Tuning a minibinder against bacteriophage Mu Gp45

The starting design is a helical minibinder of 66 residues that lays its first two helices against the strands and loops of the bacteriophage Mu Gp45 protein.

Target sequence: MWMSKRIVATSEKEVAEKGKVTLSDNQLEAGATVTRRNIDSYAPYGYKSVPPVDEDVIMLESNDGAVVLGALSKDEDIESGEVKISSLGGAYIILKNNGDIVLNGLVIDSRGVIQNE

Starting binder: SRASRNHRIRFMIRHMDRMLERGKVDEARGRALDILEAAFNRIKDGADPALVAEFRKKMAALRARQ

Computed backbone of the complex, before any changes:
Amino acid sequence: MWMSKRIVATSEKEVAEKGKVTLSDNQLEAGATVTRRNIDSYAPYGYKSVPPVDEDVIMLESNDGAVVLGALSKDEDIESGEVKISSLGGAYIILKNNGDIVLNGLVIDSRGVIQNE
Amino acid sequence: SRASRNHRIRFMIRHMDRMLERGKVDEARGRALDILEAAFNRIKDGADPALVAEFRKKMAALRARQ
Repeated sequence: MWMSKRIVATSEKEVAEKGKVTLSDNQLEAGATVTRRNIDSYAPYGYKSVPPVDEDVIMLESNDGAVVLGALSKDEDIESGEVKISSLGGAYIILKNNGDIVLNGLVIDSRGVIQNE
Repeated sequence: SRASRNHRIRFMIRHMDRMLERGKVDEARGRALDILEAAFNRIKDGADPALVAEFRKKMAALRARQ
């Protein structure tokens, strides 16, 4: 009897599910075995982005359907400790370990001085 | 710069590689290809010719799946 309370406390809750974006126009759709439609993506306040079709995302079940919590942050052309923000259309910002800020190839050095490419 | 253009083209190619893992190219994926192609055309001049050729090869492969 008391063991059943312990079993309930260890019951498996649904885990996050990896999926792919299938539509990202006016509404977001993503899924793995089942495509979920009209789902929301959550991010820090003030940050807005729409993952493109075929982007890998992590999904979590909520009380009001599935949500996207983020896109796969795969190691690309940046080092440990660096930050990159980019879009499918090619714009990017990189915060580099040496203190440079790079904006589409324009470099602002760690003293805040703009350098030529 | 050549380095900046090469960086952007490699990034676009990696996304195209994810698209190549799937089958047909539906309308939504076609719109993503339009975005990639427009971005590529803005920067292709002055980029590494090998990267330009790789982009074009993969774009053609994806367009053939439409």

On the binder's first helix, H7 and R8 lie against target Y92, F11 rests on target S86, and H15 hydrogen-bonds to the backbone of target V53. The second helix brings I35 and L36 onto target L88. Salt bridges join R14 to target D77, R18 to target E55, R22 and R29 to target D54, and R31 to target D25.

Each step makes one or more swaps in the baseline, the best binder so far. All structures and changes in binding here are computed predictions, not measurements.

What does R8→S + R31→Q do to the starting design? Predicted binding stays about level, and the baseline stands. S8 gives up arginine's contact with target Y92 but hydrogen-bonds to the backbone of target G90, while Q31 loses the salt bridge to target D25. Elsewhere, binder E21 pairs with target K20, so gains and losses may cancel.

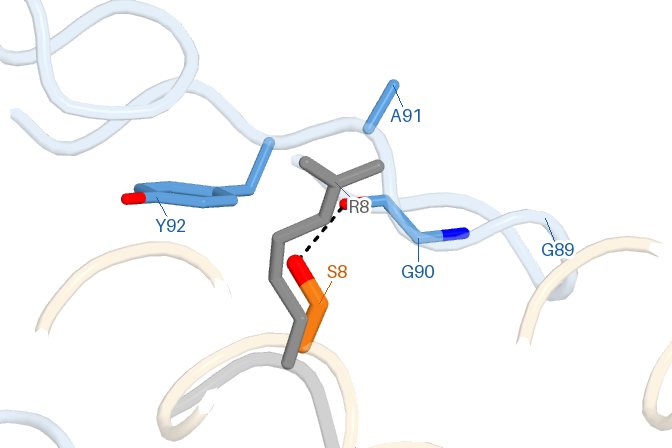
R8→S beside target G90 and Y92, with the old side chain in gray, the new in orange and target residues in blue. The close-ups each come from a single predicted structure, whose polar contacts are dashed; the discussion ignores those that don't recur across predictions.

How does R14→N + R18→Y fare? It underperforms in silico. The arginines form salt bridges with target D77 and E55, and the variant cannot be placed reliably on the target. Neutral replacements plausibly suit these acidic partners less well.

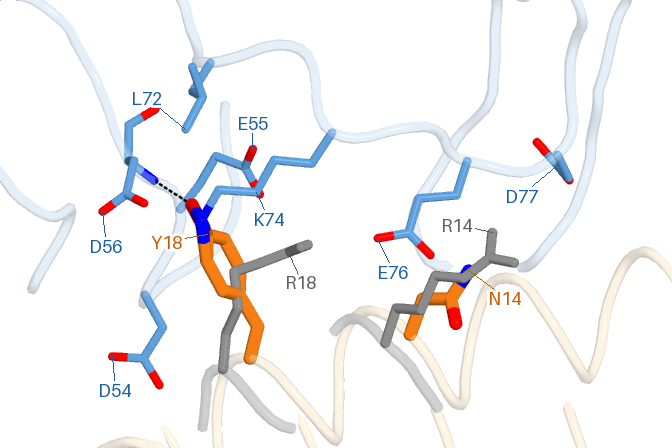
R14→N + R18→Y near target D54, E55, D56 and D77.

What follows from R8→I + R14→A? The result is a large predicted loss, with no dependable bound structure. Alanine cannot keep the bridge to target D77, and branched isoleucine may fit poorly where arginine lies against target G90 and Y92. Either swap could be responsible.

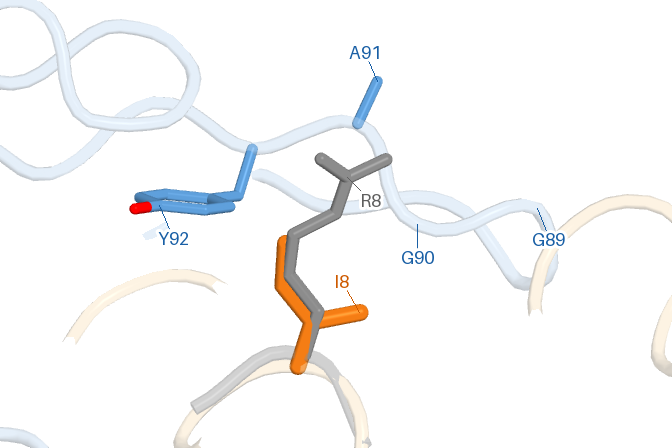
R8→I laid onto the earlier design's pose, beside target G90 and Y92.

Where does M12→I + R29→T lead? It underperforms badly in silico, and its placement is uncertain. M12 only grazes target L88, whereas R29 lies against target D54 and pairs with its charge. Losing that pair is a likely cause, though this step does not isolate it.

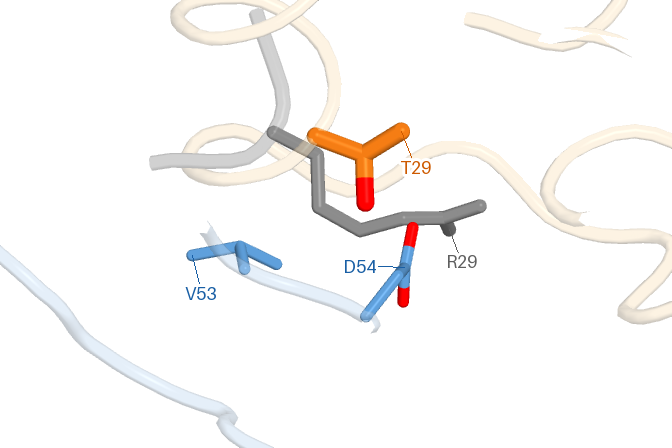
R29→T beside target V53 and D54.

What is the effect of F11→I + E21→A? It gives a predicted gain, and both swaps enter the baseline. Where phenylalanine rests on target S86, I11 nestles against target K84, G90 and Y92, suggesting that a compact hydrophobic group fits this patch better. Binder H7, M12 and H15 also pick up contacts with target K84, G89 and D54, respectively. A21 loses only a glancing touch on target K20, but its share of the gain cannot be separated.

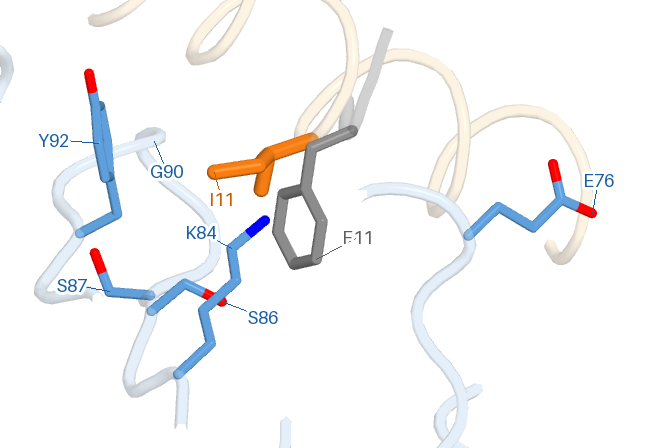
F11→I among target K84, S86, G90 and Y92.

What happens with I11→W alone? There is a predicted loss, so isoleucine stays. Tryptophan leaves the target's K84, G90 and Y92 patch for target D75 and S86, adding a hydrogen bond to the backbone of target S87. Both aromatic residues seen here miss the patch that isoleucine occupies, which may matter more than an added bond.

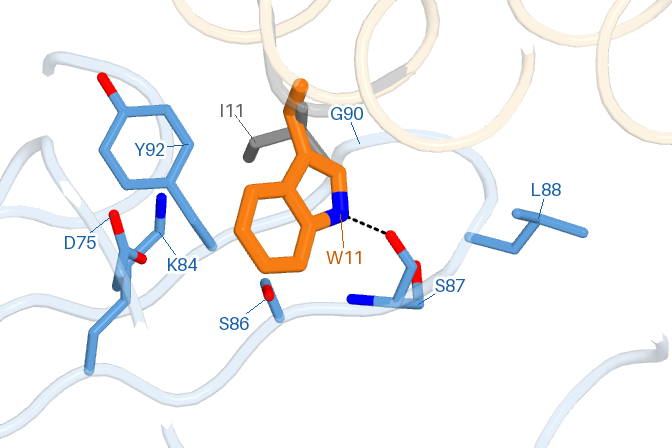
I11→W with target D75, K84, S86, S87 and Y92.

How does R22→V + R31→P + A39→G compare? It brings a large predicted loss. V22 still touches target K20, but the bridges from positions 22 and 31 to target D54 and D25 disappear, and G39 hardly reaches target G89. Binder I11 also slips off target G90 and Y92. Proline and glycine tend to destabilize helices, so a disturbed second helix may contribute.

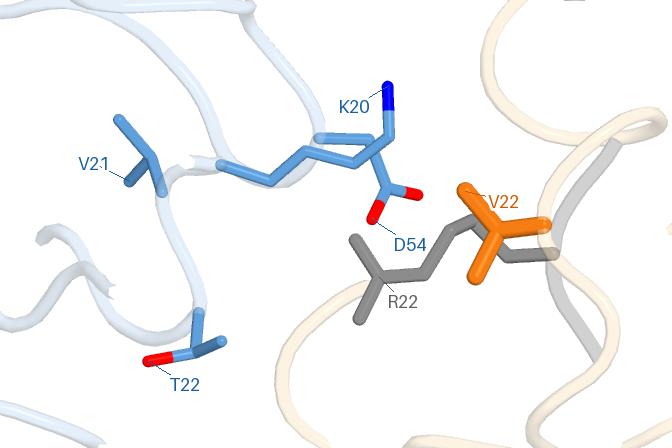
R22→V near target K20 and D54.

What comes of R8→F + R10→K? The pair underperforms heavily in silico and yields no trustworthy complex. R10 only brushes target D77, and lysine preserves its charge. Suspicion therefore falls on the rigid ring replacing R8 beside target G90 and Y92, although that swap is not tested alone.

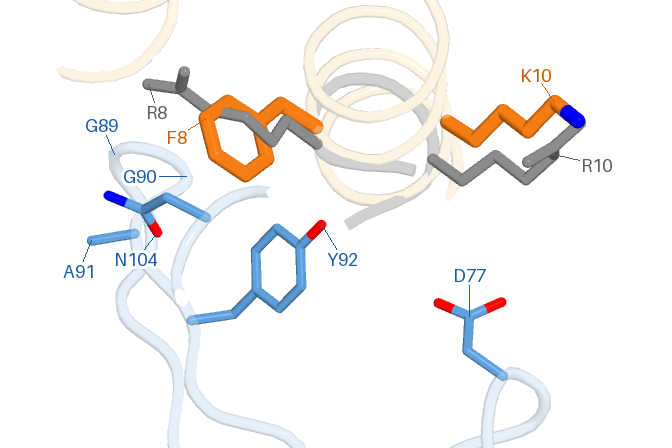
R8→F + R10→K with target D77, G90 and Y92.

How does the baseline respond to R10→Y + R29→N? The predicted loss is large, and the binding mode is unresolved. Position 10 has little contact to lose, but asparagine cannot reproduce the salt bridge from R29 to target D54. As with threonine earlier, the missing positive charge is a plausible explanation.

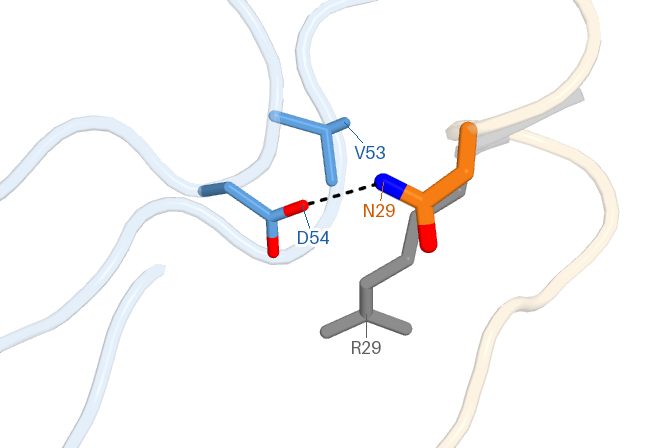
R29→N beside target V53 and D54.

What does R8→K do by itself? It outperforms the baseline in silico and is carried forward. Lysine keeps the contacts with target G90 and Y92 and adds hydrogen bonds to the target's G90 backbone and N104. Its smaller charged tip may fit this spot better, even though binder M12 and H15 lose their contacts with target G89 and D54.

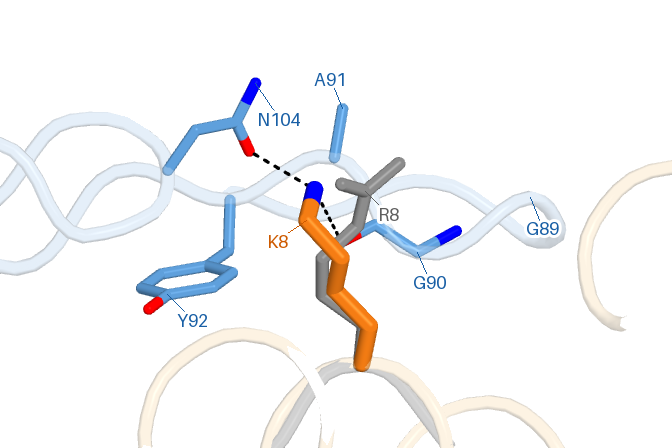
R8→K among target G90, Y92 and N104.

And what about R31→Y? This single swap causes a large predicted loss, leaving no reliable placement. Tyrosine cannot form the salt bridge to target D25, yet the earlier variant with Q31 loses that bridge without an overall penalty. The ring's bulk or the different surrounding sequence may matter; the contacts do not settle it.

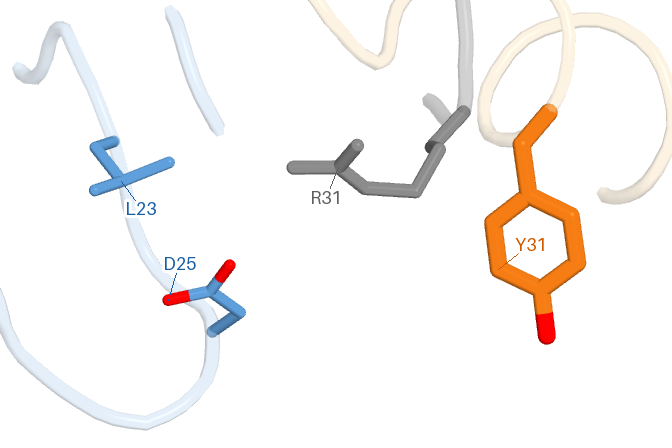
R31→Y laid onto the earlier design's pose, near target L23 and D25.

How does K8→S + R22→S + R29→K turn out? It delivers a predicted gain and becomes the baseline. Beforehand, R22 sits close to the like charge of target K20; S22 removes that likely repulsion and hydrogen-bonds to target D54. K29 preserves the bridge to target D54, while S8 keeps the bond to the target's G90 backbone but lets go of target Y92 and N104. Position 22 offers an appealing explanation, though the three swaps arrive together.

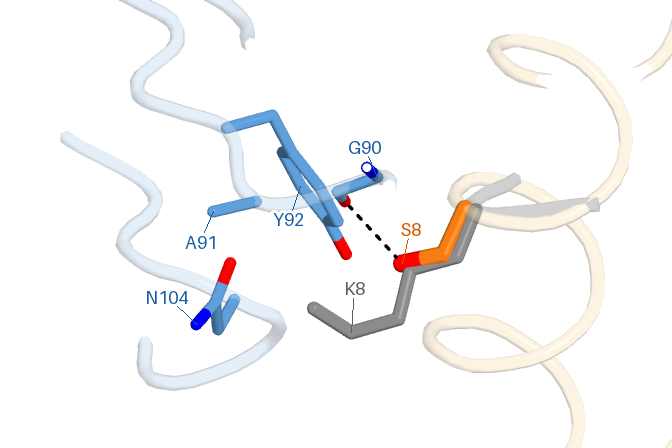
K8→S beside target G90, Y92 and N104.

What results from S8→Y + A28→V + I35→A? The variant shows a large predicted loss, and its bound structure is uncertain. Tyrosine puts a ring where serine bonds to the backbone of target G90, recalling the earlier variant with F8. Valine enlarges a residue that only skims target T22, L23 and V53, and alanine shortens the side chain resting on target L88. Any of these could contribute.

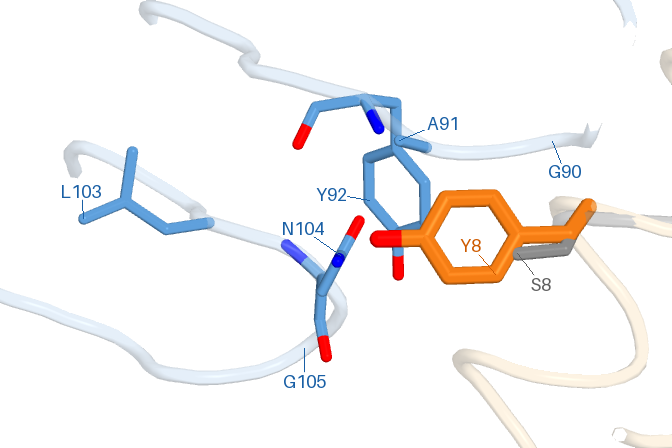
S8→Y laid onto the earlier design's pose, near target G90, Y92 and N104.

How does S8→K + K29→R perform? Predicted binding is essentially unchanged, so S8 and K29 remain. K8 regains target Y92 and N104, and R29 bridges to target D54 just as lysine does. Because this undoes two of the three swaps that produced the baseline at no clear cost, it points to S22 as the main source of that predicted gain.

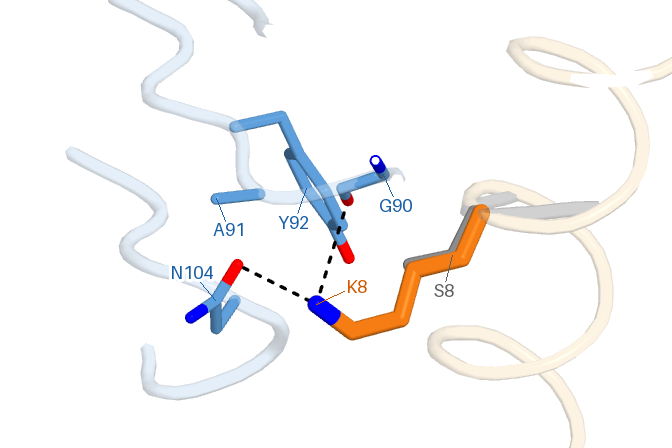
S8→K beside target G90, Y92 and N104.

Where does S1→A + S8→T + S22→M leave the design? It underperforms severely in silico, with no convincing placement. Alanine and methionine lack the hydroxyl groups that bond to target E117 and D54, respectively. Threonine keeps a hydroxyl, but its branch may crowd target G90, as suspected for isoleucine. The three effects cannot be told apart.

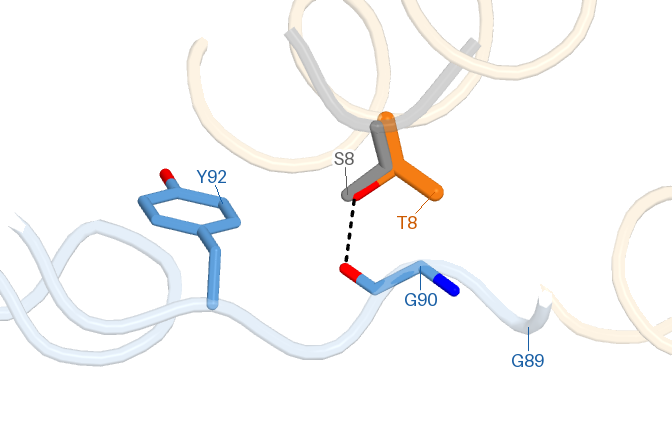
S8→T next to target G89, G90 and Y92.

What does R14→Y + H15→W + M19→Y bring? A large predicted loss follows, and the complex cannot be modelled with confidence. In the baseline, R14 bridges to target D75 and D77, H15 sits against target P52, E55 and L88 while bonding to the target's V53 backbone, and M19 rests on target D54. The swaps remove a positive charge and may overfill this surface, though no single one can be blamed.

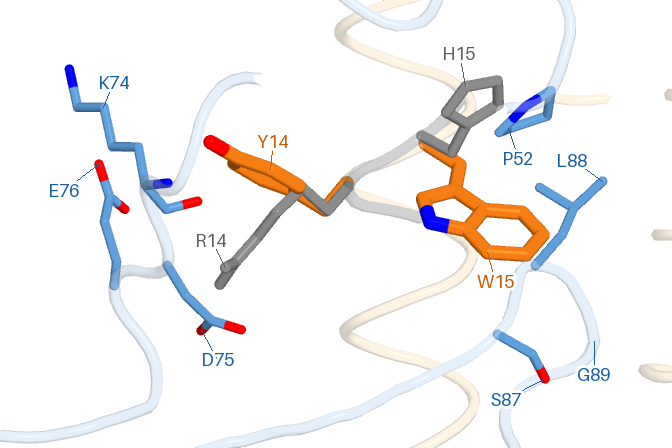
R14→Y + H15→W laid onto the earlier design's pose, near target P52, D75 and L88.

What does S8→K do on its own? It performs about as well as the baseline in silico, and serine stays. Both residues touch target G90 and hydrogen-bond to its backbone. Lysine's extra contacts with target Y92 and N104 bring no clear advantage, suggesting that the shared backbone bond matters more.

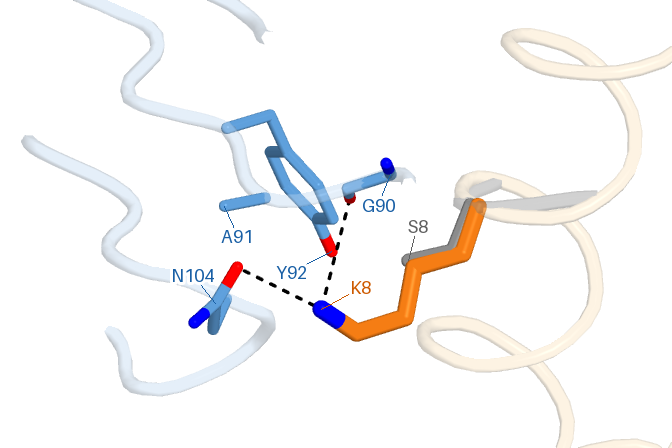
S8→K among target G90, A91, Y92 and N104.

The best design overall carries R8→S + F11→I + E21→A + R22→S + R29→K. It far outperforms the starting design in silico, and its interface is predicted with confidence.

Final binder: SRASRNHSIRIMIRHMDRMLASGKVDEAKGRALDILEAAFNRIKDGADPALVAEFRKKMAALRARQ

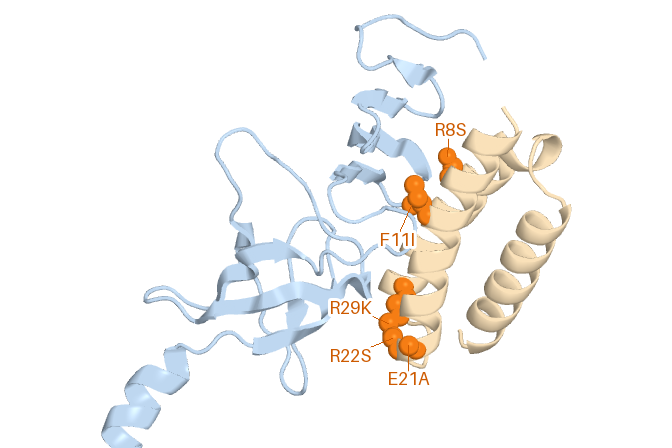
The whole final complex, with the target in pale blue, the binder in pale orange and side chains that differ from the start as orange spheres.

Against this target, the predictions favor a compact hydrophobic residue, isoleucine, at binder position 11, lying with H7 against target K84 and Y92. At position 8 they favor serine or lysine, either of which bonds to the backbone of target G90. Position 22 does best with serine, which reaches target D54 without placing a positive charge beside target K20.

The favored designs also keep positive side chains facing the target's acids: R14 toward D75 and D77, R18 toward E55 and D56, lysine or arginine at 29 toward D54, and R31 toward D25. Binder H15, I35 and L36 stay against target L88, although their individual contributions are not isolated. The predictions argue most directly against tryptophan at 11 and tyrosine at 31. More tentatively, since the evidence comes from combined swaps, they disfavor aromatic or beta-branched residues at 8, neutral residues at 14 and 29, and proline or glycine in the second helix.